Minibinder design against a PadR family regulator

The target is a DNA-binding transcriptional regulator of the PadR family, from Bacillota, and the sequence may cover only one domain.

Target: MEKTEGGASVALDRMIQPMLLLLILKKPAHGYELIQNFNAIHEDELVEPGTIYRNLRRMEKDGFVTSKWEAAESGPARRKYDITREGIIALREAAGKLERQKKQIEDFLAEYRNLAVEKGGDRP

Starting binder, 89 residues: SEEEIAEVDIEGMNLEQAIELVLKLLRKGMNILIISDASPEEPDEEEVKEKAERIREEVFKAFSNVEIKIYIFYEDGEYDLIILIIRIQ

Predicted complex (target, then binder):
Amino acid sequence: MEKTEGGASVALDRMIQPMLLLLILKKPAHGYELIQNFNAIHEDELVEPGTIYRNLRRMEKDGFVTSKWEAAESGPARRKYDITREGIIALREAAGKLERQKKQIEDFLAEYRNLAVEKGGDRP
Amino acid sequence: SEEEIAEVDIEGMNLEQAIELVLKLLRKGMNILIISDASPEEPDEEEVKEKAERIREEVFKAFSNVEIKIYIFYEDGEYDLIILIIRIQ
């Protein structure tokens, strides 16, 4: 049972902040643009807009991004998000953790495949 | 590209101030409005829901062609409220 309140799997939920940081690093953007870009990548596991906005707010509180009100031609300004130095460090750390997790998963699957062949297999 | 989008933090506003601001922005022609609010440490969840529903009700009284989504999250001892309001053409 690995779904969060936002409807995303636990695996996708763990990727929300790193992916948002990566998108913002590529190009500073407004919140709604980030929702669209995030969900375009994850067509099979859409994340609710509210979940993405909450993560943007959390990252700003944690100092990983800043936002500036950017004037619109009509009506109030929109928030444009940009990554901070601390956000770049956090993204690098997240990428490192993901690389270590990838190796752990690869090692586990290699061991599983070896044992499954030896114990459950019909020998040729 | 042609969307009028506003993002508003209503933390610290009383409910009437928040409603007035939301309605003002929608009357100015915003097509998409994102409202965020942080609740005090460990409030009653029902109070957060009631605040959200009051805003939804007042918007619906004034605007017939809107979609409203309400998101409530709990983290680090507080509730976060996000309301997304979209004008439907």

The site spans a helical surface of the target, including G31, Y32, P49, G50, Y53, R54 and R57, and a neighbouring region of strand and loop carrying W69, P76, R78 and R79. The binder meets it mainly with four strands. All structures and changes in binding come from a prediction model, and none is measured. Each change is to the binder, and each mutant is compared with the working design, the best so far.

Mutant 1. E7V/L25Y is predicted to bind more weakly than the start and is dropped. Binder E7, on strand 1, hydrogen-bonds to the backbone of target G31 and lies against Y53, W69 and R79, while binder L25, in helix 1, only grazes target P76. The mutant cannot be placed reliably, so its contacts are unknown. Valine cannot form that side-chain hydrogen bond, a possible cause, but the changes are not separated.

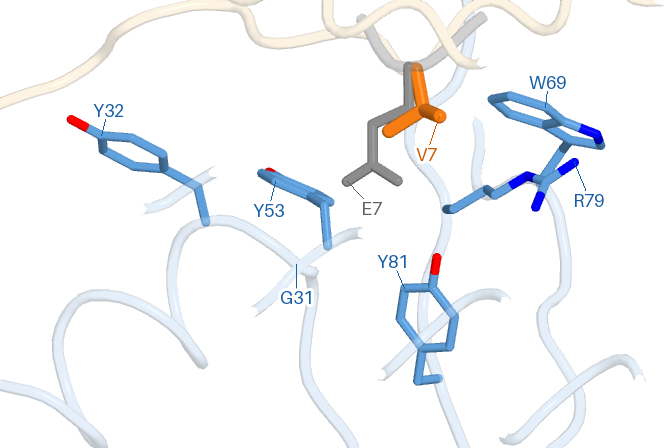
E7V, laid onto the earlier design's pose near target G31, Y53, W69 and R79, with the old side chain gray, the new one orange and target residues blue. Each close-up shows one of several predicted models, with close polar atoms joined by dashes; the text counts only contacts that most of the models share.

Mutant 2. Y71W outperforms the start in silico and becomes the working design. On strand 3, tryptophan keeps the tyrosine's hydrogen bond to target E48 and its contacts with E48 and G50, and also reaches P49. The larger ring probably covers this proline and glycine surface better while still offering a hydrogen-bond donor. Elsewhere, binder D9 gains a salt bridge to target R79.

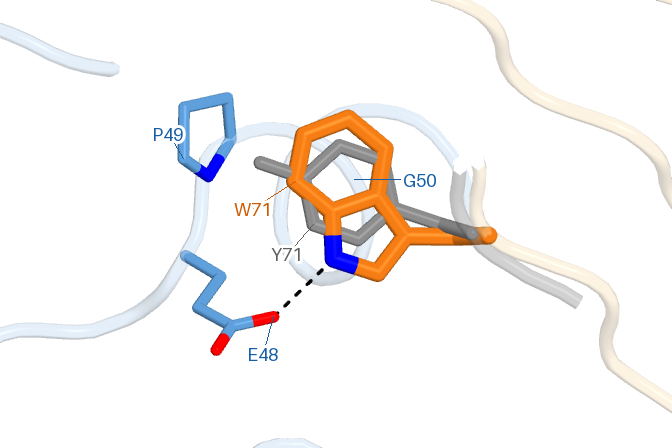
Y71W beside target E48, P49 and G50.

Mutant 3. S36K/F73V ranks far worse and is discarded. Binder S36, on strand 2, lies against target R57, and binder F73, on strand 3, covers target G50 and R54. No dependable arrangement emerges for the mutant. Lysine would bring positive charge near an arginine and valine would remove a broad ring, so either could be responsible.

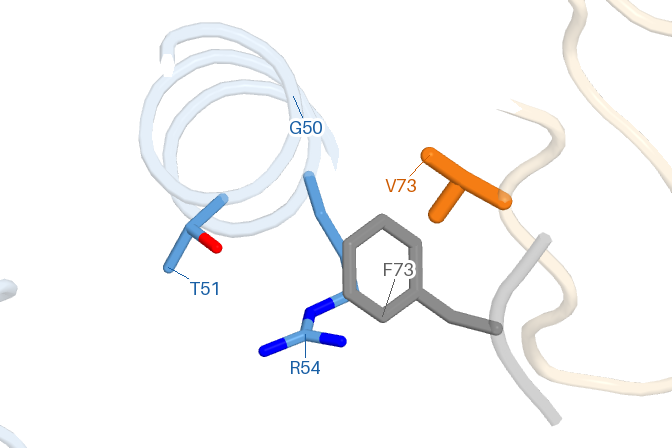
F73V near target G50, T51 and R54.

Mutant 4. F73L/L84F underperforms in silico and is not kept. It replaces the ring over target G50 and R54 with leucine, and enlarges the strand 4 residue touching target P49. The model again leaves the placement uncertain. Two setbacks involving binder F73 suggest that its ring matters, though crowding at position 84 could also explain this one.

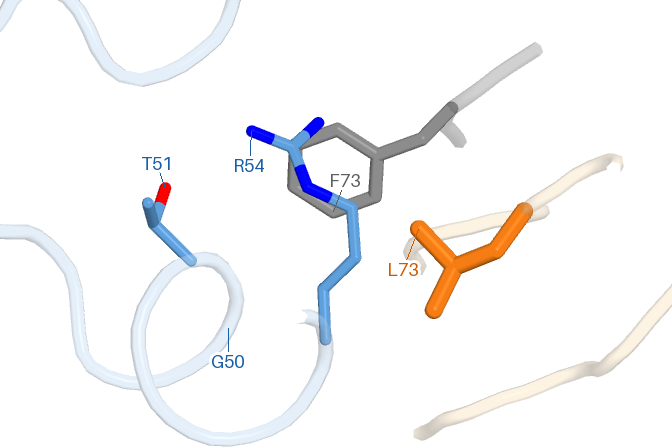
F73L near target G50, T51 and R54.

Mutant 5. E7D/A38D is predicted to bind more tightly, and both changes are carried forward. The shorter acid at binder position 7 gives up hydrogen bonds to target G31 and Y53, but rests against Y53 and R79. In the loop after strand 2, binder A38 hardly reaches target R57 and K61, whereas D38 forms a salt bridge with R57 and touches K61. Binder E75 and D80 also gain contacts with target R54. Better charge pairing is a plausible reason, though neither change is tested alone.

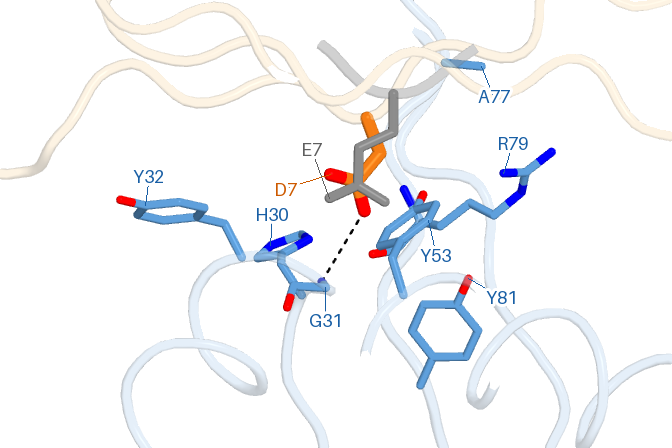
E7D among target G31, Y32, Y53 and R79.

Mutant 6. E4Q/I34L ranks better and becomes the working design. Binder position 4, on strand 1, has no lasting target contact before or after. On strand 2, I34 touches target Y32 and Y53, while L34 keeps Y53 and trades Y32 for G31 and I35. Binder A6 loses touch with target P76. Leucine's different branching may suit this nonpolar patch, but an indirect effect of Q4 cannot be excluded.

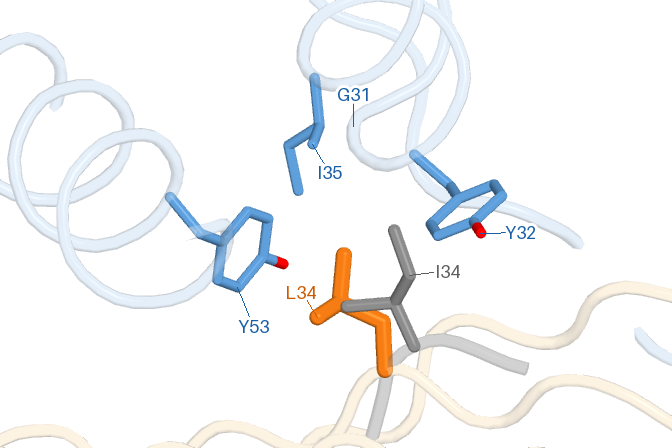
I34L with target G31, Y32, I35 and Y53.

Mutant 7. Q4I/I5V outperforms the working design in silico and replaces it. Binder position 4 still makes no persistent contact, and the smaller V5 keeps the isoleucine's contacts with target Y32 and R78. The differences lie elsewhere: binder E3 gains a hydrogen bond to target Q36, binder D7 gains a salt bridge to target R78, and binder L84 leaves target Y32. Two β-branched residues, which favor strands, may settle strand 1 into a better position.

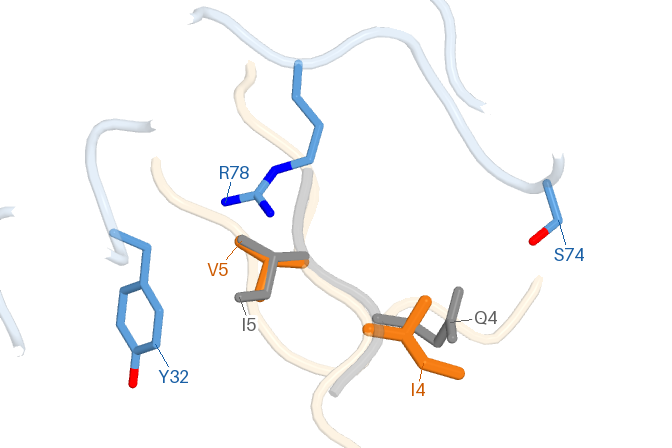
Q4I and I5V near target Y32, S74 and R78.

Mutant 8. L25Y/E50A/D80L is predicted to bind more tightly, and all three changes are kept. Binder Y25 touches target P76, as the leucine now does, and binder position 50, in helix 2, stays off the interface. On strand 4, D80 gives up salt bridges to target R54 and K61, and L80 lies against R54 instead, presumably using the arginine's hydrocarbon portion. Binder D7 adds contact with target R78 and binder L84 regains target Y32, while binder L34 and F73 lose target I35 and T51, respectively. No single change can take the credit, but tolerance of Y25 here points to E7V as the likelier problem in mutant 1.

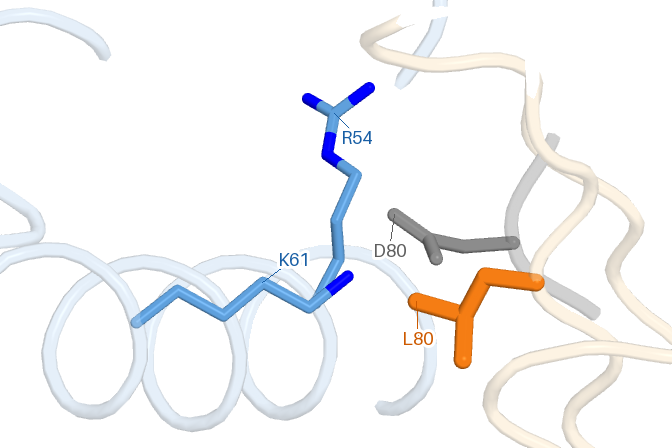
D80L beside target R54 and K61.

Mutant 9. M30V/S36G/L84M ranks worse and is set aside. In a binder loop, V30 keeps methionine's contact with target P76, and M84 keeps leucine's contacts with target Y32 and P49. Binder S36 now rests against target Y53, which glycine scarcely reaches. Binder D7 loses its salt bridge to target R78, and binder L34 moves from target G31 to Y32. These small shifts may explain the decline, without showing which change causes them.

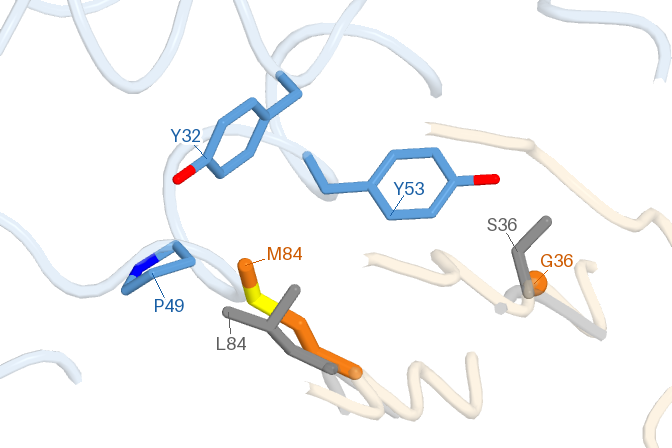
L84M and S36G near target Y32, P49 and Y53.

Mutant 10. D9E/I32V ranks about the same, so the working design stands. On strand 1, the longer E9 preserves contact with target W69 and the salt bridge to R79. On strand 2, V32 still touches target Y32. Binder D7 loses its salt bridge to target R78 and some contact with R79, and binder S36 leaves target Y53. That bridge therefore does not decide the ranking by itself.

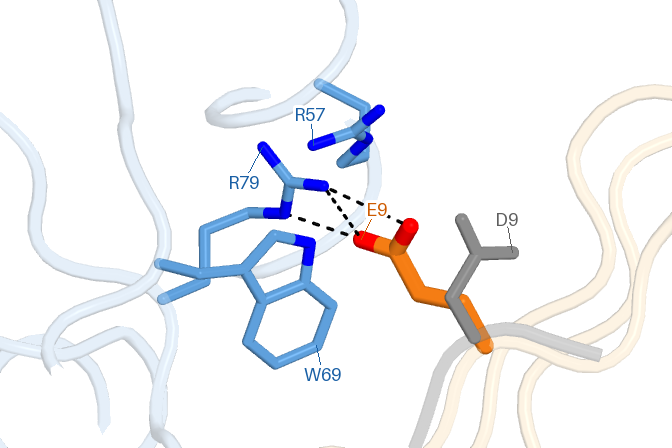
D9E with target R57, W69 and R79.

Mutant 11. L34F/F73Y is predicted to bind much more weakly and is dropped. Binder F34 keeps target Y53, loses G31, and spreads onto Y32, I35 and P49, while binder L84 loses target Y32. Binder Y73 keeps target G50 and R54, reaches E5, and hydrogen-bonds to the backbone of G50 and T51. The added contacts do not explain the large drop. Extra bulk at either position may disturb a close fit.

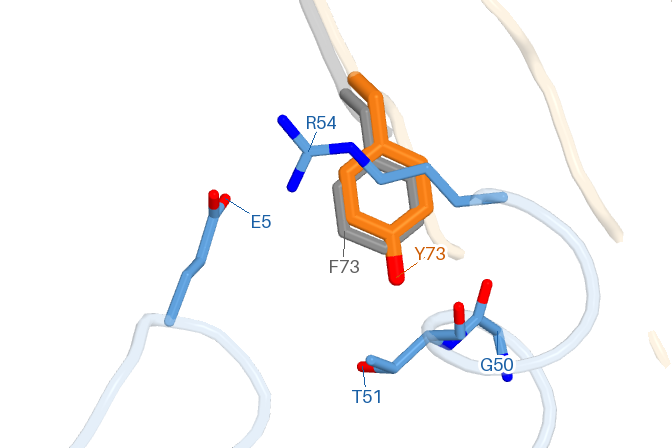
F73Y with target E5, G50, T51 and R54.

Mutant 12. M30V underperforms in silico and is not adopted. Valine still touches target P76, but binder D7 loses its bridge to target R78 and binder L34 loses target G31, as in mutant 9. This time the loop change alone is responsible. The long, flexible methionine may support the neighbouring strands in a way that valine cannot.

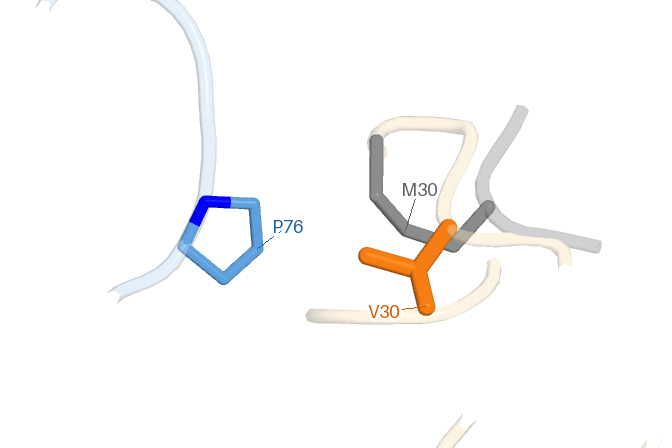
M30V beside target P76.

Mutant 13. I32V/S36G ranks far worse and is discarded. Both strand 2 positions lose their target partners, Y32 for V32 and Y53 for G36. Binder L33 and I35 now meet target Y53, and binder I4 meets target P76. The hydrogen bond from binder E3 to target Q36 disappears, along with the links from binder V5 and D7 to target R78. The pattern suggests that the strands have shifted, perhaps helped by glycine's flexibility.

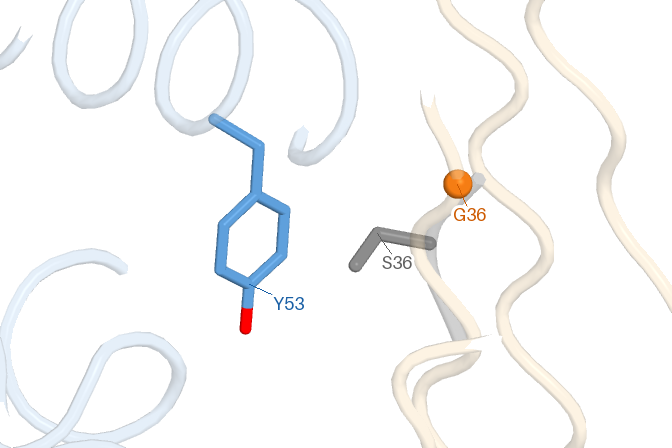
S36G beside target Y53.

Mutant 14. I32V is predicted to bind about as tightly as the working design, which stays in place. Valine retains contact with target Y32, and binder E3 gains a hydrogen bond and further contact with that tyrosine. Either branched side chain seems sufficient here, so the drop in mutant 13 apparently requires S36G, alone or in combination.

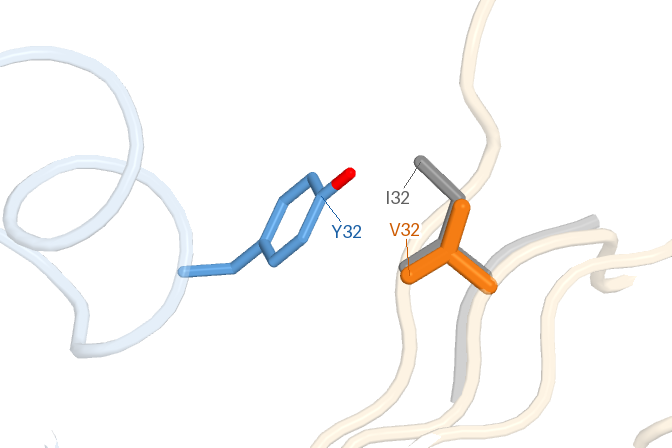
I32V beside target Y32.

Mutant 15. D9M/D38L/E75D is predicted to bind more weakly and is not kept. Binder M9 and L38 still touch target R79 and R57, respectively, but both salt bridges are gone, and M9 also loses target W69. On strand 3, D75 keeps the bridge to target R54 and adds one to R58, with less packing against R54. Binder L34 loses target G31. Removing two acids that face arginines is the likeliest cost, though the changes are not separated.

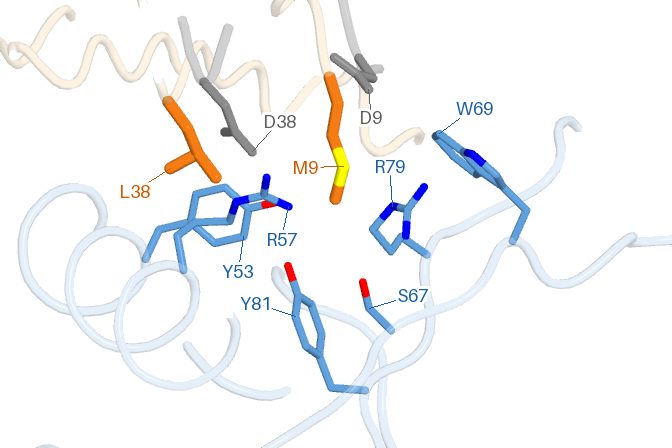
D9M and D38L near target R57, W69 and R79.

Mutant 16. S36G/L84M underperforms by a wide margin in silico and is dropped. Binder M84 holds target Y32 and P49, but G36 loses target Y53, which meets binder L33 and I35 instead. Binder E3 loses target Q36, and binder V5 and D7 lose contact with target R78. The resemblance to mutant 13 implicates the shared glycine. Yet mutant 9 contains both changes and declines less, so the effects do not simply add.

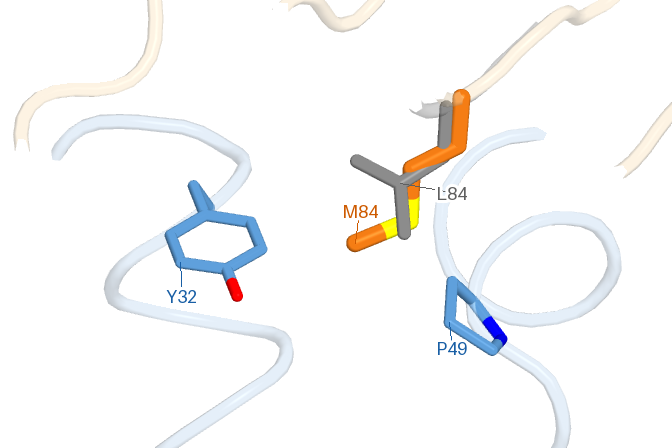
L84M beside target Y32 and P49.

Mutant 17. N14T/Q89N ranks level with the working design and is not carried forward. Binder position 14 lies in a loop and position 89 ends the chain. Neither engages the target consistently before or after, which fits the neutral result of these polar swaps.

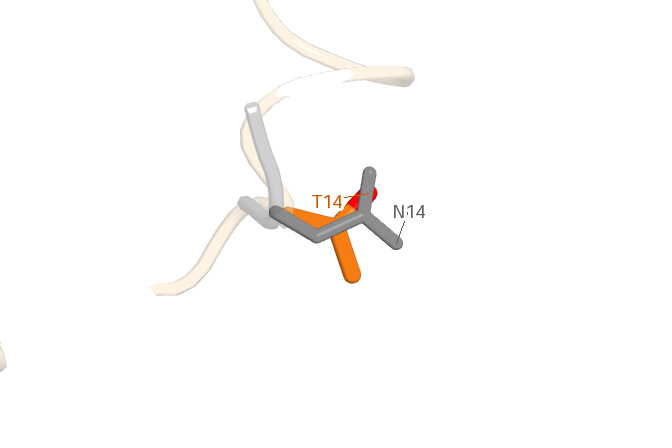
N14T, with no target residue close enough to be drawn.

Mutant 18. S36G/E78K performs about the same in silico, leaving the working design unchanged. Binder G36 only brushes target Y53. On strand 4, binder E78 hardly touches target K61, so little is lost, although K78 puts a like charge near it. Glycine at 36 is evidently tolerable in some combinations, and the contacts do not explain why this is one of them.

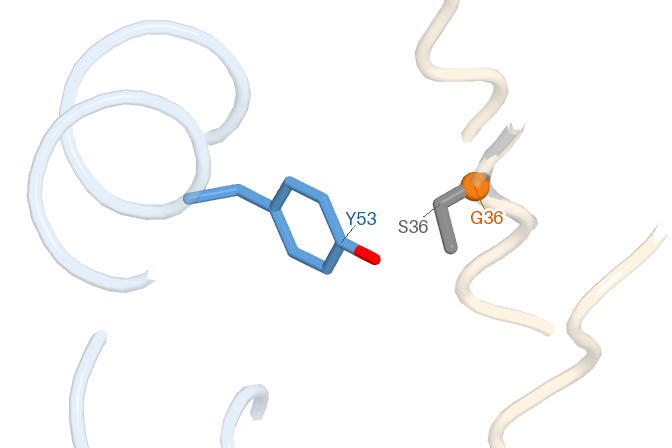
S36G near target Y53.

Mutant 19. A6V/D7I ranks far worse and is discarded. On strand 1, binder A6 touches target P76. Binder D7 lies against target W69, R78 and R79, with a salt bridge to R78 and a hydrogen bond to the R79 backbone. The mutant has no trustworthy placement. As with E7V, a branched nonpolar residue probably suits this polar spot poorly, though V6 may contribute.

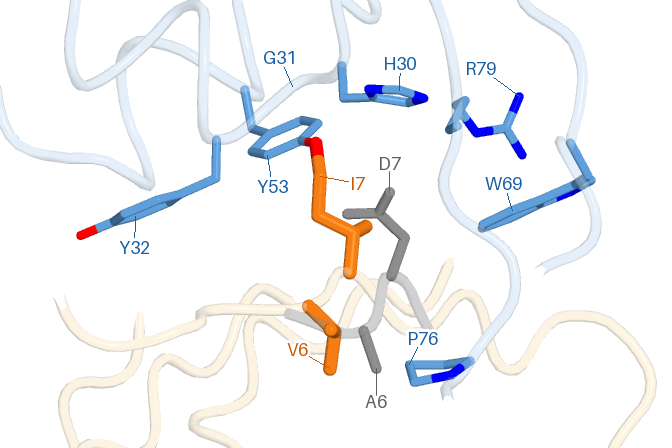
D7I and A6V near target Y53, W69, P76 and R79.

The best design overall is mutant 8, carrying E4I/I5V/E7D/L25Y/I34L/A38D/E50A/Y71W/D80L relative to the start. It is predicted to bind much more tightly than the starting binder, and its interface is modelled with confidence.

Final binder: SEEIVADVDIEGMNLEQAIELVLKYLRKGMNILLISDDSPEEPDEEEVKAKAERIREEVFKAFSNVEIKIWIFYEDGEYLLIILIIRIQ

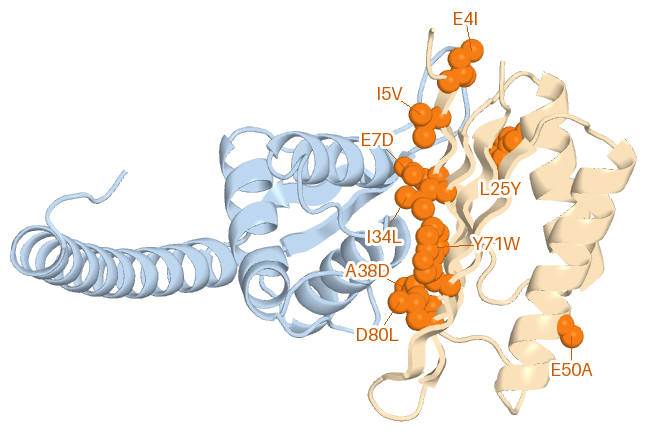
The whole final complex, with the target pale blue, the binder pale orange and side chains that differ from the start as orange spheres.

The predictions favor a closely fitted nonpolar centre. Binder W71 covers target E48, P49 and G50 and donates a hydrogen bond, the only gain traced to a single change. Binder F73, L80 and I82 lie against target R54, with F73 and I82 also over G50. Medium aliphatic side chains at binder positions 5, 32, 34 and 84 meet the surface formed by target G31, Y32, P49 and Y53, and either isoleucine or valine serves at 32. Binder A6, Y25 and M30 meet target P76.

Around this centre, the predictions favor acids facing the target's arginines: binder D7 with R78, D9 with R79, D38 with R57, E75 with R54 and D76 with R58. Glutamate appears acceptable at 9, and not every salt bridge is needed, since position 80 accommodates leucine.

The clearest thing to avoid is valine at binder position 30, which is predicted to weaken binding on its own. Combined changes also argue against branched nonpolar residues at 7, removing the acids at both 9 and 38, replacing F73, and phenylalanine at 34 or 84. Serine is the safer choice at 36, where lysine appears in a large predicted loss and glycine ranges from neutral to strongly unfavorable depending on the accompanying changes.